Substitutions in an antibody Fv modelled against a cyclic nucleotide-binding protein from Mycobacteriaceae

Target sequence, possibly one domain of the protein: MSERQAARNKADAISKEQEEDAQRLREFNGFAKFSDADRKRVVAAAHRTSTSGPWPLIREQTVSDACYILLSGEAAVYVGQEKIATVGPGEVIGESALKQGKLRGATVTTTGRAEVLHIDRDDLRRLLDEVPALRELIDETVARRVPDAAGE

Starting Fv: VH: EVQLLESGGGLVQPGGSLRLSCAASGFTFSLYLMSWVRQAPGKGLEWVSAIINIDDNTYYADSVKGRFTISRDNSKNTLYLQMNSLRAEDTAVYYCVKDNMFPPDDDDDDFYSWGRGTTVTVSS VL: QSVLTQPPSVSEAPGQRVTIACSGSSSYISIPGVSWYQQLPGKAPTLLIYYNDERPSGVSDRFSGSKSGTSASLAISGLQSEDEADYYCAAPDHIRQTWVFGGGTKVTVL

This is the structural model for those sequences.
Amino acid sequence: MSERQAARNKADAISKEQEEDAQRLREFNGFAKFSDADRKRVVAAAHRTSTSGPWPLIREQTVSDACYILLSGEAAVYVGQEKIATVGPGEVIGESALKQGKLRGATVTTTGRAEVLHIDRDDLRRLLDEVPALRELIDETVARRVPDAAGE
Amino acid sequence: EVQLLESGGGLVQPGGSLRLSCAASGFTFSLYLMSWVRQAPGKGLEWVSAIINIDDNTYYADSVKGRFTISRDNSKNTLYLQMNSLRAEDTAVYYCVKDNMFPPDDDDDDFYSWGRGTTVTVSS
Amino acid sequence: QSVLTQPPSVSEAPGQRVTIACSGSSSYISIPGVSWYQQLPGKAPTLLIYYNDERPSGVSDRFSGSKSGTSASLAISGLQSEDEADYYCAAPDHIRQTWVFGGGTKVTVL
């Protein structure tokens, strides 16, 4: 098998994974009203990863650098040592990461097996320009978030 | 100023045990993930274990699982590594490392998140 | 087995530029991003780059990092004799719940 054929086979596998992720986003209320093309833009800008057990995604008092979309599993939100909330599938984690100079207000840790889409800061900024529906979802999430959830 | 000071290294026979300690100062110890990283003579860096600040969840490299136990005592600002059933391949300098996953939290100049290391030699 | 691959050595004349590649063998290398460490002979490692391209205060702008896909690079411009050291890339592996280092690259100034 040539090096080009091997690279093409990898690209096909990533594209299939992205199609699966786009279909999963369709099942979540916040993403169901996106167009099919916009959901594909979101997953194309994201990197899928998973955890097999509890795993830290965000530590409080660090510089905001990315956001996550939880595809499956659960995450717990901590301030200090106190669990203050849980996050379920379809929810956006760390959406306030784009605010200038804002430190993370909480630590977020998956509680077990979980799948997430990770979108880094630069990709998120570009994506928000390309997909107005995502900007609207982020703005609604920020406006709706409980104020005493440590300013995320 | 962040300071990490490892101790407890030494010469031990195969099958023996050692407990390493890392005294930490200059930061709020309880908020940080802490790790052990080792380096065998003439070799590269190998991550050994980590403990996070939430529920003291612990993580281990496959090479040490079941033999090593990481722990911390936040009241003493001290990280520990209990090493049991030691083998010759565990011979290395062991470094205590502050939070090697998340970026610094502001403009402070804590560029040195590693201790100076403590040497473990496993030899018959 | 290392999931991050680096060339074992690179060398160049003073004043030149070297680039060290760090290639992933796993698709799950970079959250929050690749870091780079310098280890001078007989010393503990020190952080050069985090989040792919951020420099801590006090690190010379002769050092720069970048990442594209599952590959990362460290570049050293204006190579000086004090840059002779071993350089390691590092990243978390979220699937295996481990942290991984590249095999290291020795930089020699000719």

Binder residues carry the label VH or VL and are numbered sequentially along each chain; unlabelled residues belong to the target. All structures and binding effects are computed rather than measured, and may be mistaken.

The site consists mostly of strands and loops, centred on the stretch from Ser52 to Arg59. In the starting model, Trp55 is surrounded by VH Tyr59, VH Met101, VL His94, VL Gln97 and VL Trp99. CDR-H3 lies along Pro56 to Arg59, CDR-H2 reaches Tyr78, Gln81 and Thr107, and CDR-L1 meets His118. Each variant is compared with the parent sequence, meaning the best design up to that point.

VH p.Pro103Phe replaces a CDR-H3 proline that only grazes Arg59, Thr62 and Val63. The variant ranks lower, and the parent sequence is kept. No reliable pose emerges, so the phenylalanine's contacts are unknown. Proline restricts the backbone, and it may help shape this loop despite touching little.

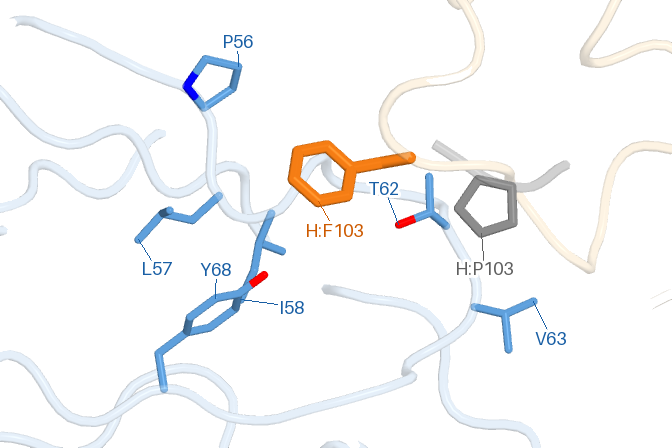
VH p.Pro103Phe laid onto the parent pose near Pro56, Leu57, Ile58, Thr62 and Val63, with the old side chain gray, the new one orange and target residues blue. The close-ups each come from a single predicted structure, whose polar contacts are dashed; the discussion ignores those that don't recur across predictions.

In CDR-H2, VH p.Asn57Ile changes an asparagine at the margin of Pro54. This variant is predicted to bind better and becomes the parent sequence. The isoleucine packs against Pro54, whose nonpolar ring probably suits a hydrocarbon neighbour better than an amide. Further away, VL Ser30 gains contact with His47 and VL Lys67 forms a salt bridge with Asp120, so the benefit may not be wholly local.

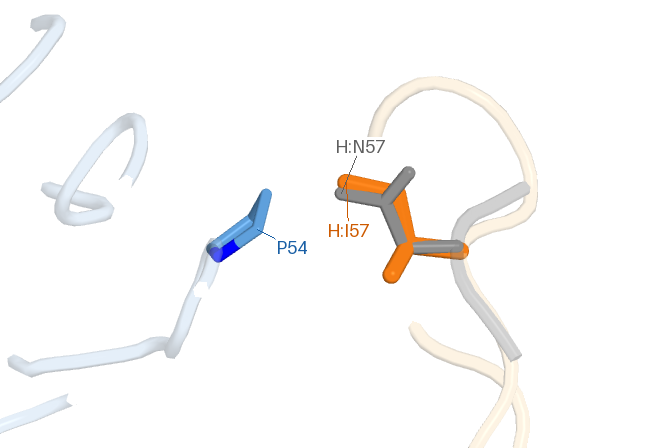
VH p.Asn57Ile beside Pro54.

VH p.Leu31Val shortens a CDR-H1 side chain that rests on Glu60 and Gln61. The substitution is predicted to be harmless but brings no clear gain, and it is not adopted. Valine has no persistent contact with the target. Arg59 loses its contacts with VH Tyr32 and VH Asp99, VH Asp105 comes near the like-charged Glu60, and VL Tyr51 picks up Gln61. These mostly unfavorable shifts do not explain the level result.

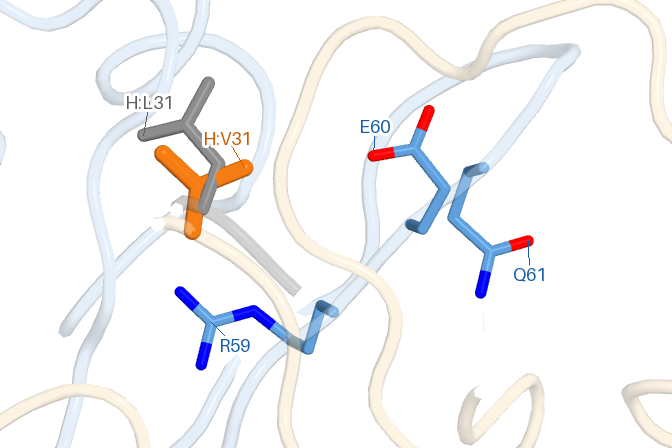
VH p.Leu31Val with Arg59, Glu60 and Gln61.

The CDR-L1 isoleucine altered by VL p.Ile31Leu packs against His47, Thr49 and His118. The variant scores below the parent sequence and is set aside. Leucine keeps His118 and reaches Tyr68 but leaves His47 and Thr49, while VH Asp55 recovers a hydrogen bond to Tyr78. Because the two side chains are isomers, the likely issue is shape: branching close to the backbone may fit this strand surface better.

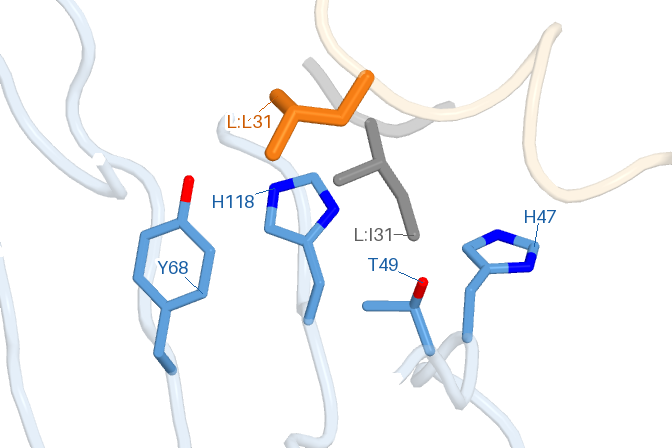
VL p.Ile31Leu among His47, Thr49, Tyr68 and His118.

VL p.Glu54Phe removes a CDR-L2 glutamate that forms a salt bridge with the helical residue Arg121. Predicted binding is worse, so the glutamate stays. Phenylalanine finds no lasting partner, and the salt bridge between VL Lys67 and Asp120 also disappears. Contacts rearrange elsewhere, with VL His94 moving its hydrogen bond from Trp55 to Thr49. The loss of charge pairing at this edge is a plausible cause.

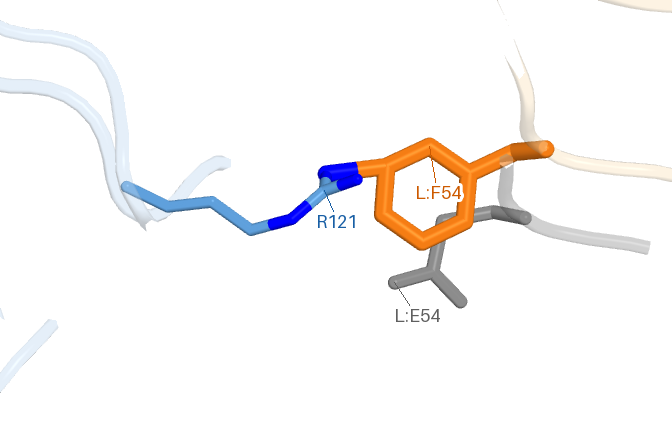
VL p.Glu54Phe with Arg121.

Another acidic residue, the CDR-H3 aspartate that pairs with Arg59, is exchanged in VH p.Asp99Ser. This substitution is predicted to be harmful and is dropped. The neutral serine hardly reaches Arg59. Packing is also lost between VH Tyr32 and Arg59, VH Ile52 and Pro56, and VH Met101 and Trp55, suggesting that the aspartate helps seat the surrounding loops as well as matching the arginine's charge.

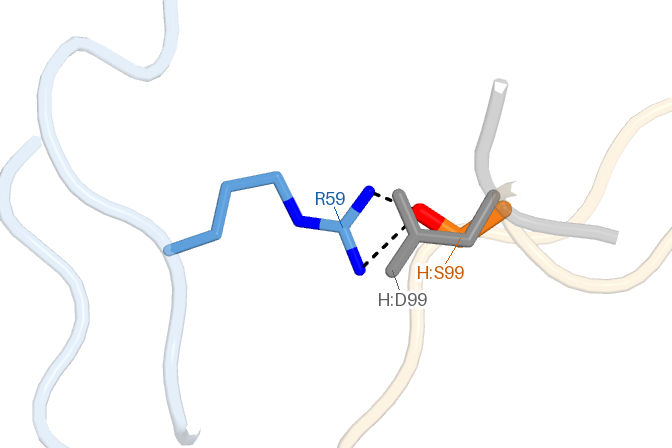
VH p.Asp99Ser with Arg59.

VH p.Phe102Met concerns the CDR-H3 ring that lies across Pro56, Leu57, Ile58 and Arg59. The parent sequence is retained, as the variant ranks lower. Methionine gives up that whole stretch and only brushes Thr62, while VH Tyr32 leaves Arg59 and VH Met101 leaves Trp55. Hydrophobicity alone seems insufficient here; a broad, rigid ring probably covers the strand in a way that a flexible chain cannot.

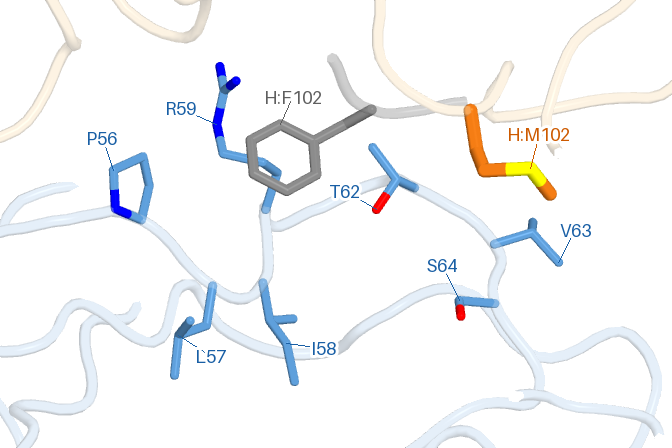
VH p.Phe102Met along Pro56 to Arg59, with Thr62, Val63 and Ser64.

With VH p.Tyr32Val, a CDR-H1 tyrosine that packs against Arg59 becomes a small aliphatic residue. The variant is predicted to bind much worse and is discarded. Valine makes no stable target contact, and across the interface VL Ser30 loses His47 and VL Ile31 loses Thr49. Aromatic rings pack well against arginine, and removing this one may disturb how the whole Fv sits.

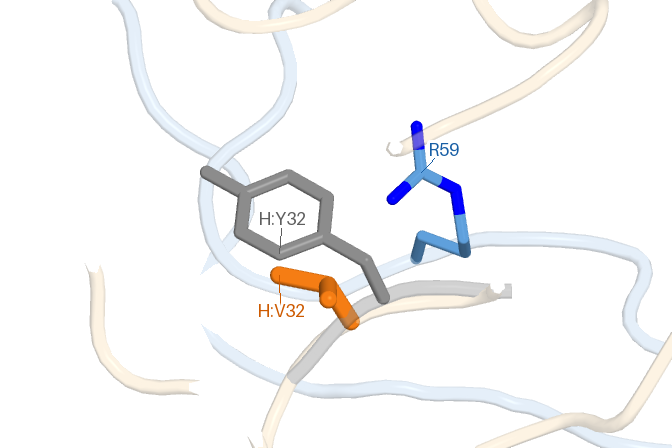
VH p.Tyr32Val with Arg59.

VL p.Ile31Ser places a small polar residue where isoleucine contacts His47, Thr49 and His118. It scores far below the parent sequence, which stands. Serine touches His118 and hydrogen-bonds to it, but the His47 and Thr49 contacts are gone, as is the packing of VH Ile57 on Pro54. Together with the leucine variant, this suggests that both nonpolar bulk and shape matter, and that a hydrogen bond does not replace them.

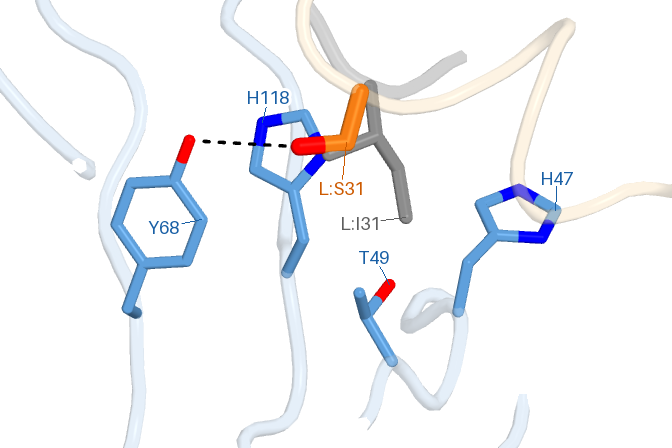
VL p.Ile31Ser among His47, Thr49, Tyr68 and His118.

VH p.Tyr32Thr exchanges the tyrosine against Arg59 for a short residue that also bears a hydroxyl. This variant ranks much lower and is not carried forward. Threonine holds no steady contact with the target, and VH Phe102 shifts from Ile58 toward Thr62. Since valine and threonine fare similarly despite differing in polarity, the reach and flat face of the ring are probably what count.

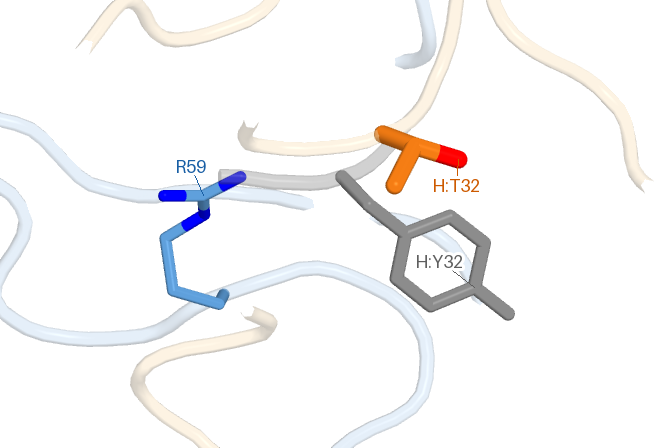
VH p.Tyr32Thr with Arg59.

In CDR-L3, VL p.Gln97Phe replaces a glutamine that hydrogen-bonds to Ser52 and to the backbone of Gly53 and Pro54, and packs on Gly53 and Trp55. The change is predicted to be strongly harmful, and the glutamine is kept. The variant cannot be placed with confidence, so no new contacts can be described. A phenyl ring cannot make the amide's hydrogen bonds and may also be too bulky for this loop.

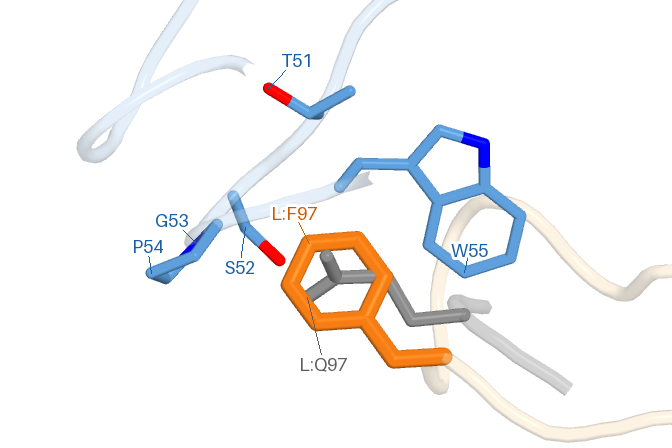
VL p.Gln97Phe beside Thr51, Ser52, Gly53, Pro54 and Trp55.

Nearby, VL p.Ile95Val trims an isoleucine in slight contact with Thr49, Ser50 and Ser52. The variant ranks about level with the parent sequence and does not replace it. Valine makes a backbone hydrogen bond to Ser52, which needs no particular side chain. The deleted carbon apparently contributes little.

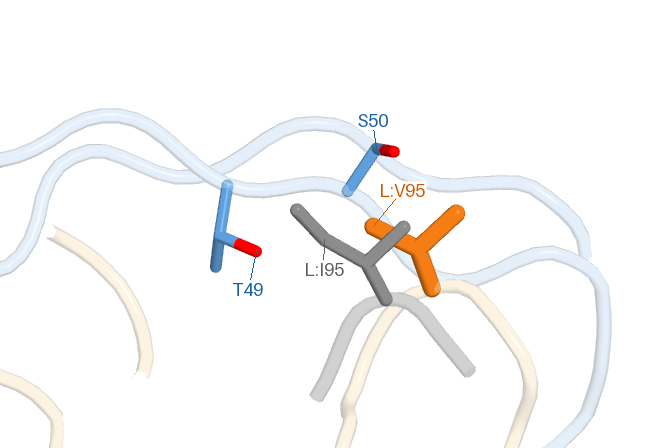
VL p.Ile95Val near Thr49 and Ser50.

VL p.Tyr51Phe removes the hydroxyl from a CDR-L2 tyrosine that packs against Asp65 and hydrogen-bonds to it. The substitution is predicted to be helpful and enters the parent sequence. Phenylalanine only skims Asp65, and the salt bridge from VL Lys67 to Asp120 is lost. The contacts therefore do not account for the improvement. One possibility is that Asp65 is better left to water than held against the ring.

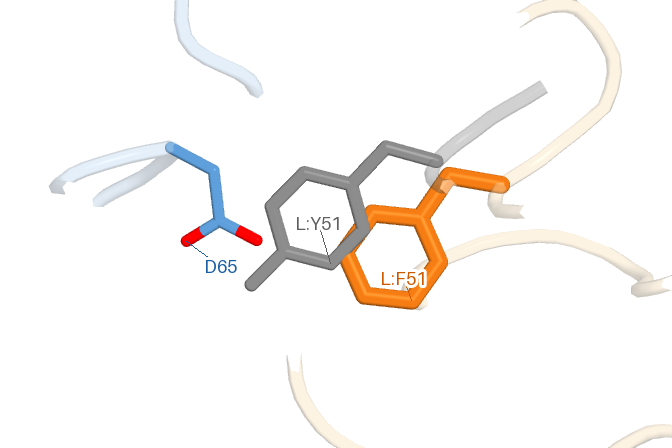
VL p.Tyr51Phe with Asp65.

VL p.Phe51Trp enlarges the ring that now lightly touches Asp65. Tryptophan scores below phenylalanine, which remains in place. The indole packs against Asp65, while VL His94 loses its packing on Thr49. Both tyrosine and tryptophan press on this aspartate and both rank below phenylalanine, consistent with a position that prefers the smaller ring.

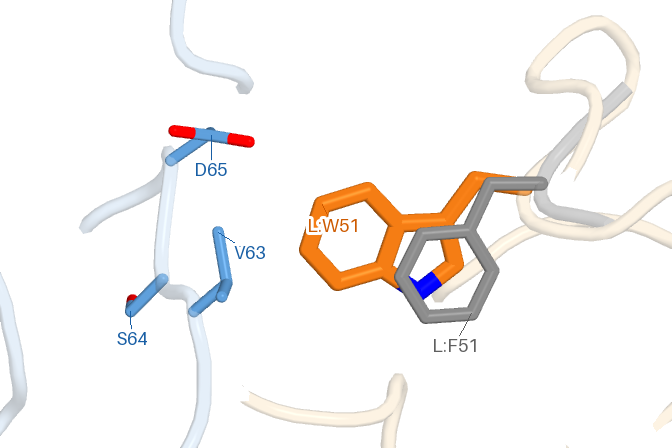
VL p.Phe51Trp near Val63, Ser64 and Asp65.

The best design overall carries VH p.Asn57Ile and VL p.Tyr51Phe. It ranks far higher than the starting Fv, although its interface is predicted with only moderate confidence.

Final Fv: VH: EVQLLESGGGLVQPGGSLRLSCAASGFTFSLYLMSWVRQAPGKGLEWVSAIINIDDITYYADSVKGRFTISRDNSKNTLYLQMNSLRAEDTAVYYCVKDNMFPPDDDDDDFYSWGRGTTVTVSS VL: QSVLTQPPSVSEAPGQRVTIACSGSSSYISIPGVSWYQQLPGKAPTLLIYFNDERPSGVSDRFSGSKSGTSASLAISGLQSEDEADYYCAAPDHIRQTWVFGGGTKVTVL

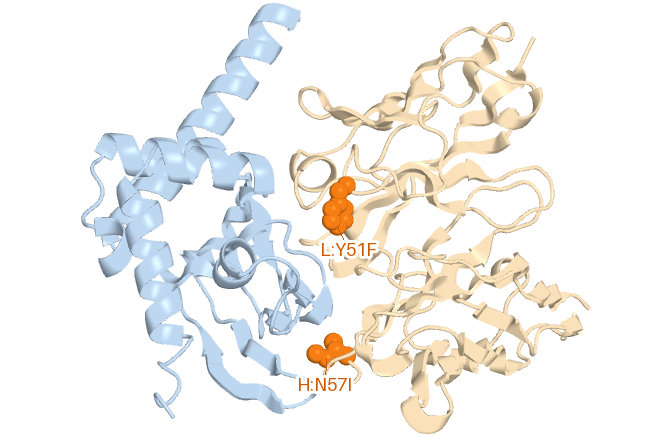
The final complex, with the target pale blue, the binder pale orange and the side chains that differ from the start as orange spheres.

The predictions favor a binder that engages Ser52 to Arg59 with closely matched side chains: a hydrogen-bonding amide at VL Gln97, a nonpolar partner for Pro54 at VH Ile57, a ring along Pro56 to Arg59 at VH Phe102, and both a ring and a negative charge for Arg59 at VH Tyr32 and VH Asp99. The residues enclosing Trp55 also feature in the final model, though most are untested. Around this core, the models prefer VL Ile31 against His47, Thr49 and His118, acidic VL Glu54 for Arg121, VL Phe51 beside Asp65, and proline over phenylalanine at VH 103. Valine is tolerated at VH 31 and VL 95. The predictions disfavor replacing the contact rings with short or flexible side chains, removing the acids that face arginines, putting a ring in place of the hydrogen-bonding glutamine, and crowding Asp65.